# Designing a minibinder for a HicB family antitoxin

The target is a type II toxin-antitoxin system HicB family antitoxin from Pseudomonadota.

Target sequence: MNTFEYAVALTPDEEGGFVVTCRDLPQLVTQGEDVADALREAADAMDEVFAAYMKGRLSFPIPSRVRAGEYPVSPPAETVAKAALYVAMREADISNVQLAARLGVDEKEVRRLLDPHYASKLPRIAQAVAALGKRLVISLDAATLESAKPPVSKARRVVRV

Starting binder sequence: MTREEAERTLREIERLAKEERFQEASELSQKLMVPLMMQPELLEQFLDPGGVFAEFKTKKGYFVILVRRKGKRYTAIYGLSNERLIR

Folding the sequences together gives this model.
Amino acid sequence: MNTFEYAVALTPDEEGGFVVTCRDLPQLVTQGEDVADALREAADAMDEVFAAYMKGRLSFPIPSRVRAGEYPVSPPAETVAKAALYVAMREADISNVQLAARLGVDEKEVRRLLDPHYASKLPRIAQAVAALGKRLVISLDAATLESAKPPVSKARRVVRV
Amino acid sequence: MTREEAERTLREIERLAKEERFQEASELSQKLMVPLMMQPELLEQFLDPGGVFAEFKTKKGYFVILVRRKGKRYTAIYGLSNERLIR
């Protein structure tokens, strides 16, 4: 089971703040002004990286264990759900057209379900996952840090990895 | 990091990408971007107006390093693209 939660490392900048890297996802680097902000920026940047993986039809890496000094981070929950659908399709070797046929919808609807920049309802994603013989499982874990930041915007451009 | 060191590293990234060693190219790109993000005056010397840091043609498409500006901070994303980026 892939949690889509990846370990990030924070490197202090002498001018204040942190540069954030992820060894499982070497395709990104970002910055934050303190630890909480850096982790929020990492989640935001992961959203863009996830979009690039799905658009590029790449396999998501299996998350490494969190090392001392690292923090577990995932992109927004909707993006995780879309990534789960994407993984289910790859495991079943099912194309967008084939899934659309199973769901009785246009291929465009499947493309939207796999686009983190397009808002999708969770029941729609769950229905698509169910059509592949899988089910979404939602779990609750302790926050990495106390969360107070609003959800991030979905209107970004990405490149495939 | 000096400009010369960054340029030398960038040439190595290009070599790796042209050899289709994309994971190694990404890992080296990360090593390049970490110090550059702490040196905005140097980083900006490499960016076009659209934030493209590098674009290398390969057999499999274009290996690109894209930098997004967010106030005084940056996010870099890099990897393989099937299309040329907009300038």

Every structure here, and every gain, loss or lack of change, is computed rather than measured.

## Helix 2 and strand 3 against the target's strands

Problem: Binder M37, in helix 2, rests against target V19, V29, T30 and Q31, and its backbone hydrogen-bonds to Q31. Binder R69, in strand 2, has no lasting target contact. What does M37F+R69K do?

Solution: Predicted binding is improved, and both substitutions are carried forward. F37 keeps the methionine's contacts, K69 stays off the target, and binder Y78 gains a hydrogen bond to the backbone of target L28. The aromatic ring may cover this partly nonpolar patch more fully, though neither substitution is tested alone.

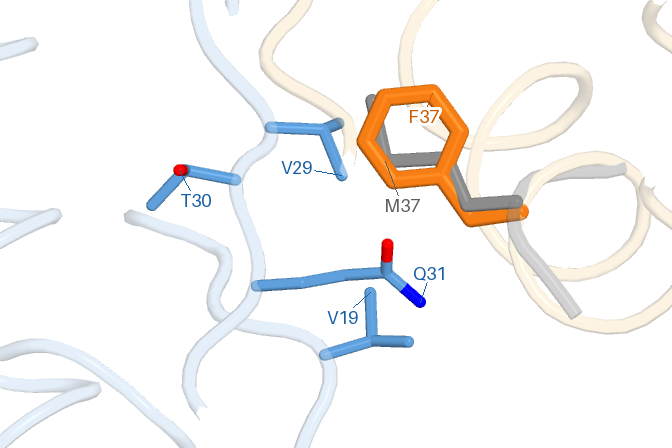
M37F is shown with the old side chain in gray, the new one in orange, and target V19, V29, T30 and Q31 in blue. Only one of the repeated predictions is pictured each time, with dashes for its possible hydrogen bonds; the text counts only contacts that most of the models share.

Problem: Binder Y78, in strand 3, touches target P26, Q27, L28 and V29. It hydrogen-bonds to the backbones of P26 and L28 and pairs its own backbone with Q27. How does Y78F fare?

Solution: It scores above the best design so far and takes its place. F78 gives up the hydroxyl's hydrogen bonds and the L28 contact but keeps the rest, while binder R73 gains a salt bridge with target E33. Burying a hydroxyl means stripping away its water, and its bonds here may not repay that cost.

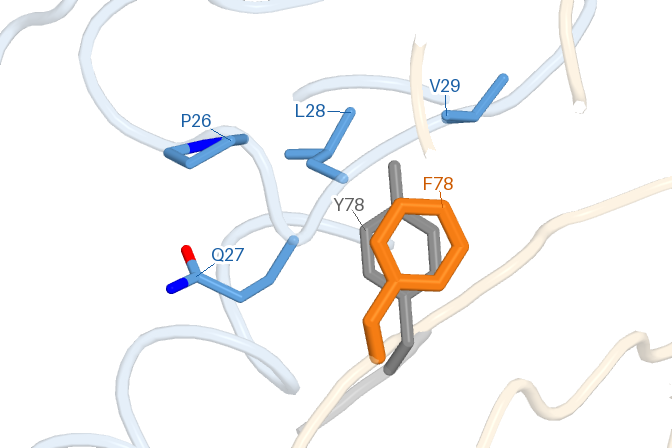
Y78F is shown beside target P26, Q27, L28 and V29.

Problem: In helix 2, binder M33 leans on target V29, and binder F37 covers target V19, V29, T30 and Q31. What follows from M33Q+F37D?

Solution: Predicted affinity decreases sharply, and the variant is dropped. It cannot be placed reliably on the target, so its contacts are unknown. Setting an amide and a negative charge against valines probably removes hydrophobic packing, but the share of each substitution is unclear.

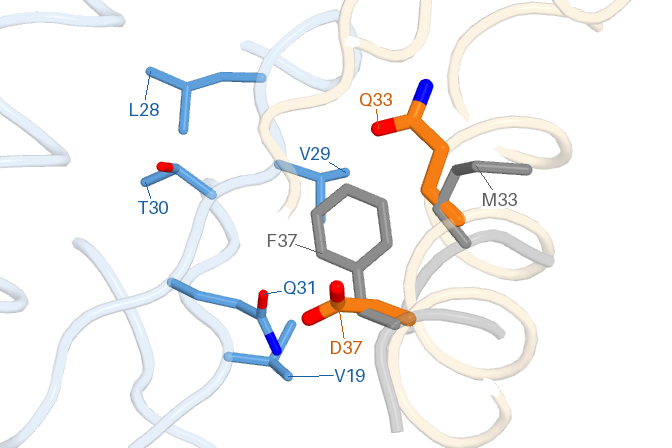
F37D and M33Q are laid onto the earlier design's pose, near target V19, L28, V29, T30 and Q31.

Problem: Binder Q30, in helix 2, lies against target T21, P26 and V29 and hydrogen-bonds to the backbones of C22 and L28. Binder A76, in strand 3, pairs backbone to backbone with target V29. What is the effect of Q30Y+A76H?

Solution: The variant ranks far worse and is set aside. No trustworthy bound arrangement emerges. Either larger side chain could crowd the space around target V29, and tyrosine is unlikely to reproduce the bonds of the glutamine amide.

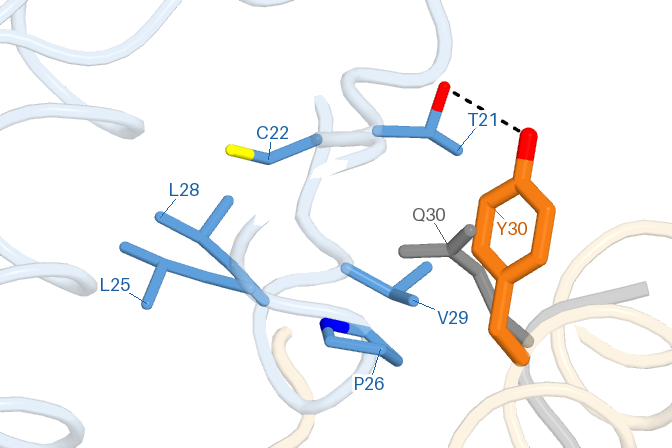
Q30Y is shown with target T21, C22, L25, P26, L28 and V29.

## Along strands 2 and 3

Problem: Binder K70, in strand 2, forms a salt bridge with target E41, while binder S81, in strand 3, has no consistent target partner. How does K70R+S81T compare?

Solution: Predicted affinity increases, making this the best design so far. R70 bridges to target D44 as well as E41, although it sits near the positive target R156. T81 grazes target V158, V159 and R160, and binder R73 loses its bridge to target E33. Arginine's broad charged group may span the acidic patch better than lysine, but T81 could also contribute.

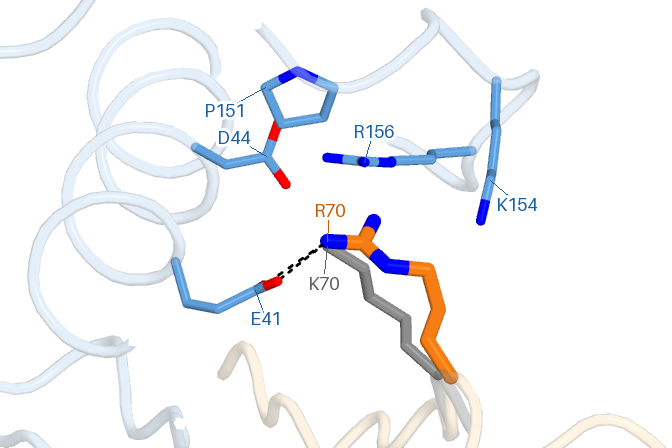
K70R is shown with the old binder laid onto the new pose, near target E41, D44, P151, K154 and R156.

Problem: Binder F78 sits against target P26, Q27 and V29 and pairs with the Q27 backbone. What happens with F78H?

Solution: It ranks worse, so F78 stays. H78 hydrogen-bonds to the P26 backbone and still touches Q27, but loses the backbone pairing and the packing on P26 and V29. Among other shifts, binder R68 loses a salt bridge with target D44. Both histidine and tyrosine offer hydrogen bonding here and fall behind phenylalanine, which suggests that a nonpolar ring matters more.

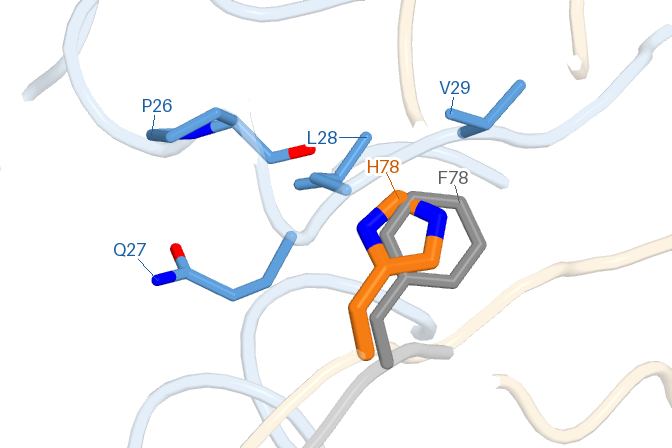
F78H is shown next to target P26, Q27, L28 and V29.

## Helix 2 and the margins of the interface

Problem: Binder Q30 bonds to the backbones of target C22 and L28 while touching T21, P26 and V29. Binder T81 only skims target V158, V159 and R160. What does Q30L+T81Q do?

Solution: Predicted binding is greatly reduced, and neither substitution is kept. L30 still meets T21 and V29 but loses P26 and the hydrogen bonds, while Q81 brushes target A52. Binder Q23 and S26 also lose contacts with the target loop at P26 and Q27. Together with the Q30Y variant, this points to a need for the glutamine amide, though each variant carries another substitution.

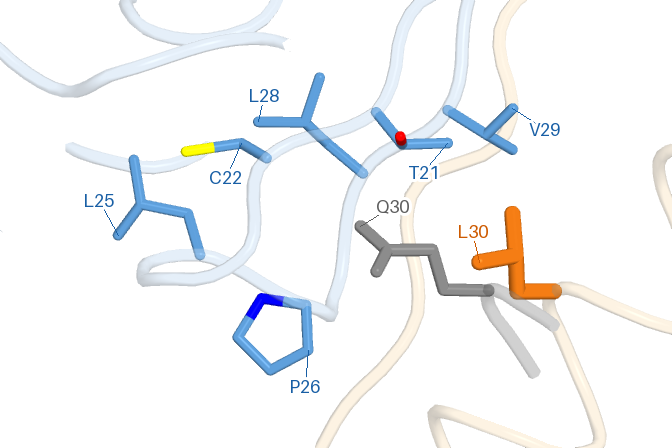
Q30L is shown among target T21, C22, L25, P26, L28 and V29.

Problem: Binder M33 contacts target V29, and binder K60, in a loop, makes a backbone hydrogen bond to target R160. Where does M33F+K60R rank?

Solution: It scores below the best design so far and is dropped. F33 still touches V29, but R60 has no stable contact, and binder F78 comes away from target P26. A rigid ring may fit less easily than flexible methionine, although the lost R160 bond could matter too.

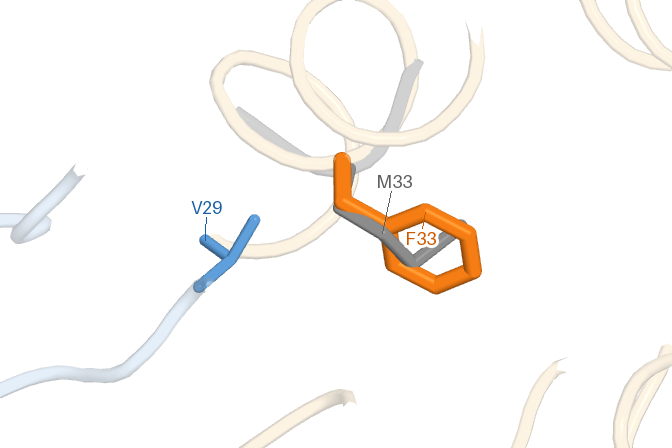
M33F is shown beside target V29.

Problem: Binder V52, in strand 1, makes only glancing contact with target R157. What comes of V52I?

Solution: Predicted affinity decreases, and V52 is retained. I52 has no regular target contact. Binder Q23 and S26 lose their contacts with target Q27, and binder K60 its bond to target R160. The extra carbon may shift the binder's own packing, but the local contacts do not explain the result.

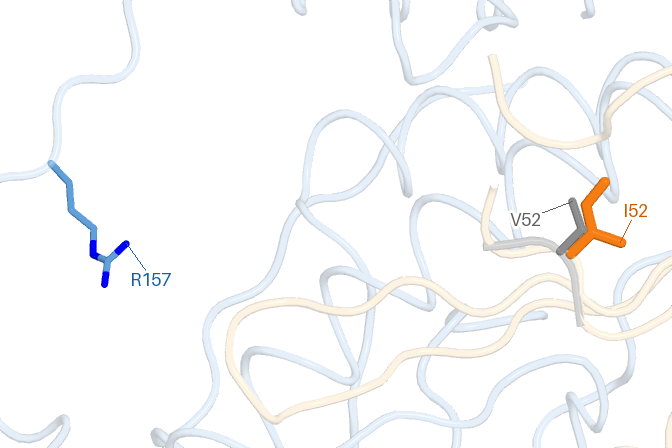
V52I is shown near target R157.

Problem: Binder Q23, in helix 2, touches target P26 and hydrogen-bonds to Q27. Binder Y74, in strand 3, pairs with the backbone of target Q31. How does Q23R+Y74F perform?

Solution: Predicted binding is essentially unchanged, and the variant is not adopted. Binder R23 keeps the P26 contact and trades the Q27 bond for one to the backbone of the target's own R23. F74 keeps the Q31 pairing and adds a backbone bond to target T30. The swap of partners may be an even trade, and backbone bonding at position 74 should not need a hydroxyl.

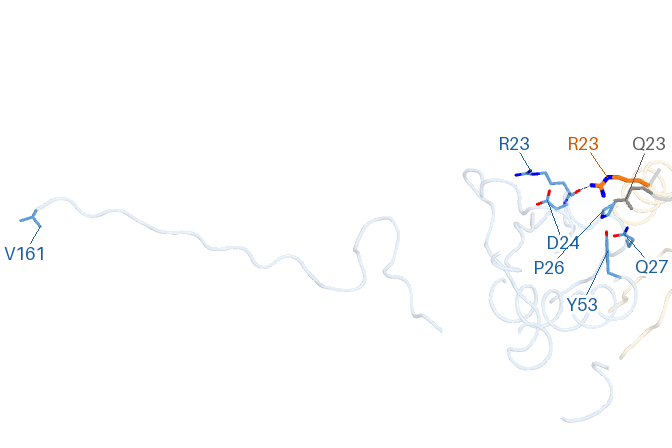
Binder Q23R is shown with target R23, D24, P26, Q27, Y53 and V161.

## The target's tail and acidic helix

Problem: Binder G50, in a loop, and binder V52 each lie just within reach of target R157. What is the result of G50Y+V52Q?

Solution: The variant scores far below the best design so far and is discarded. Neither new residue holds a target contact, and binder Q23 and S26 lose contacts at target P26 and Q27. Such faint original contacts hardly explain so large a drop. The loop may need glycine's flexibility, or strand 1 may need compact valine.

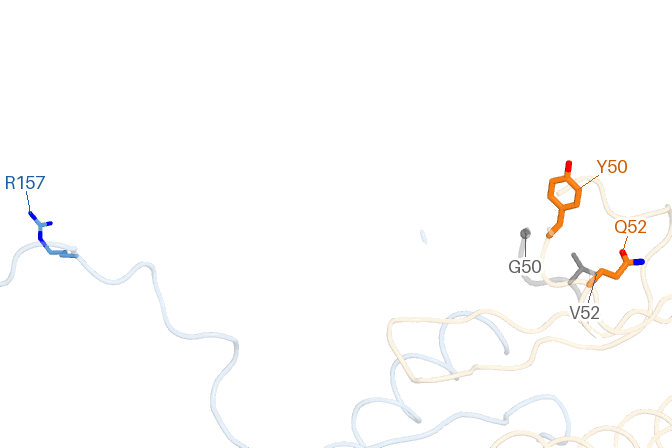
G50Y and V52Q are shown with target R157.

Problem: Binder L85, in a loop, rests on target R157. What does L85R change?

Solution: Predicted binding is reduced, so L85 remains. R85 finds no steady partner, and binder Q23 and S26 again lose contacts at target P26 and Q27. Leucine can lie along the hydrocarbon part of an arginine, whereas another positive charge is probably repelled.

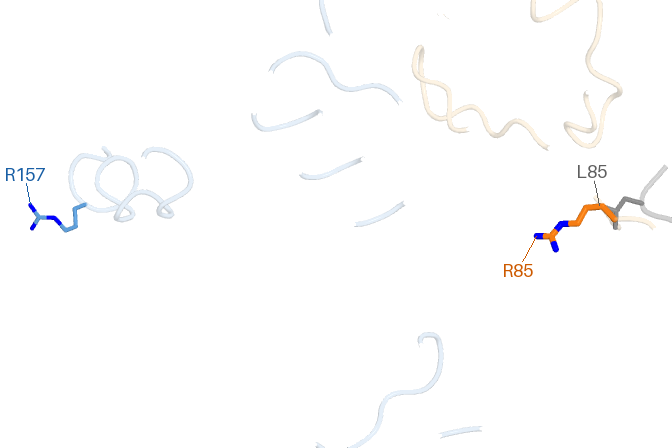
L85R is shown next to target R157.

Problem: Binder L66, in strand 2, also lies against target R157. Binder T75, in strand 3, touches and hydrogen-bonds to target T30. How does L66R+T75N fare?

Solution: This pair ranks worse and is not carried forward. R66 loses the R157 contact, and N75 touches T30 without the hydrogen bond. Binder R68 also loses its bridge to target D44. Charge repulsion at position 66, poorer bonding geometry at 75, or both could be responsible.

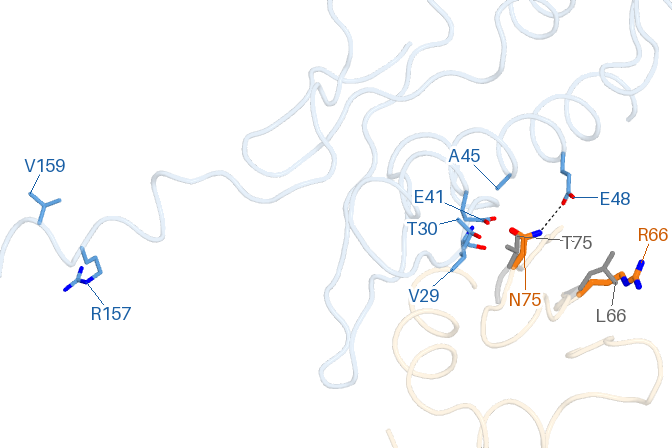
T75N and L66R are shown with target V29, T30, E41, A45, E48, R157 and V159.

Problem: Binder R68, in strand 2, forms salt bridges with target D44 and E48 and touches the like-charged R156. Binder L80, in strand 3, lies against target R160 and pairs with its backbone. What follows from R68L+L80Y?

Solution: There is a large decrease in predicted affinity, and the variant is dropped. Neither L68 nor Y80 keeps a target contact, and binder K60 and N82 lose their bonds to target R160. Leucine cannot form salt bridges, and the bulkier tyrosine may dislodge the target's tail, but their effects cannot be separated.

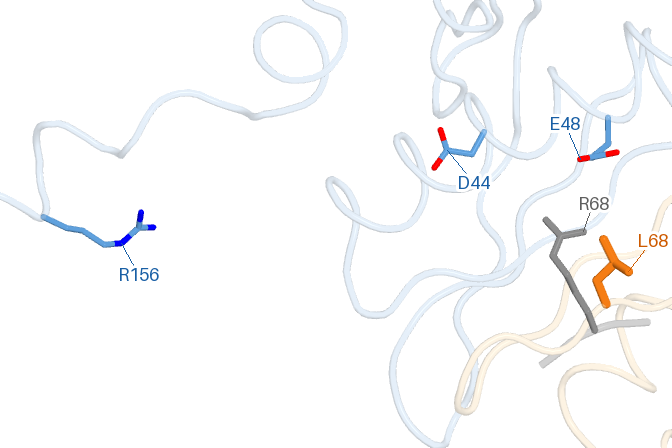
R68L is shown beside target D44, E48 and R156.

Problem: Binder L66 contacts target R157, and binder R70 bridges target E41 and D44. What happens with L66R+R70I?

Solution: The variant ranks far worse, leaving the best design so far in place. Neither R66 nor I70 engages the target consistently. The drop is larger than with L66R+T75N, which suggests that losing the salt bridges at position 70 is costly, though R70I is not tested alone.

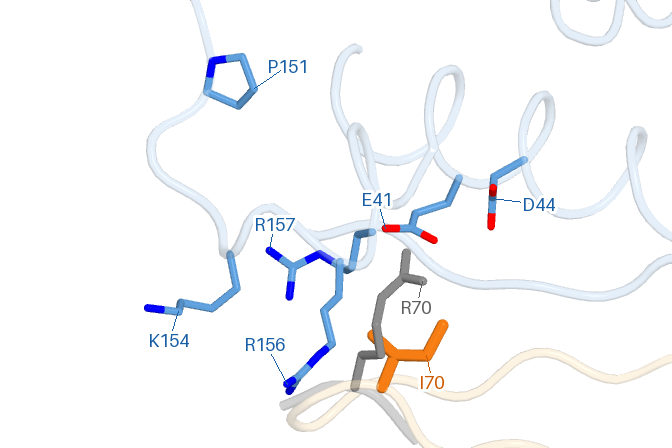
R70I is shown with target E41, D44, P151, K154, R156 and R157.

## The whole interface

The best design overall carries M37F+R69K+K70R+Y78F+S81T. It ranks far better than the starting design, and its interface is predicted with confidence.

Final binder sequence: MTREEAERTLREIERLAKEERFQEASELSQKLMVPLFMQPELLEQFLDPGGVFAEFKTKKGYFVILVRKRGKRYTAIFGLTNERLIR

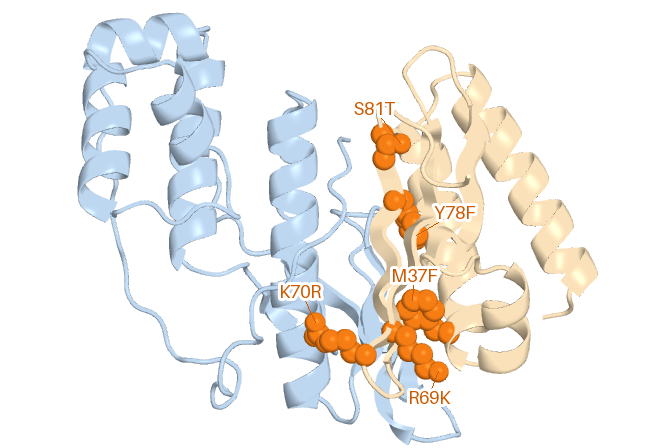
The final complex is shown with the target in pale blue, the binder in pale orange, and the side chains that differ from the start as orange spheres.

The predictions favor a binder whose strand 3 pairs with the target's backbone, joining binder positions 74, 76, 78 and 80 to target Q31, V29, Q27 and R160. Beside this pairing, they favor nonpolar side chains over target V19, P26 and V29: methionine at binder position 33 and phenylalanine at 37 and 78. The evidence is cleanest at 78, where single substitutions put phenylalanine ahead of both tyrosine and histidine.

The polar preferences are inferred from paired substitutions. They point to glutamine at binder position 30 for the backbones of target C22 and L28, threonine at 75 for target T30, and arginines at 68 and 70 for the acidic target E41, D44 and E48. Against the target's tail, the models favor leucines at binder positions 66, 80 and 85, with G50 and V52 left as they are. Binder positions 23 and 74 appear to tolerate arginine and phenylalanine, respectively.

The predictions argue against polar or charged residues at binder positions 33 and 37, added bulk at 30, 33, 50, 52, 76 or 80, positive charges facing target R157, and removing the positive charges that face the acidic helix.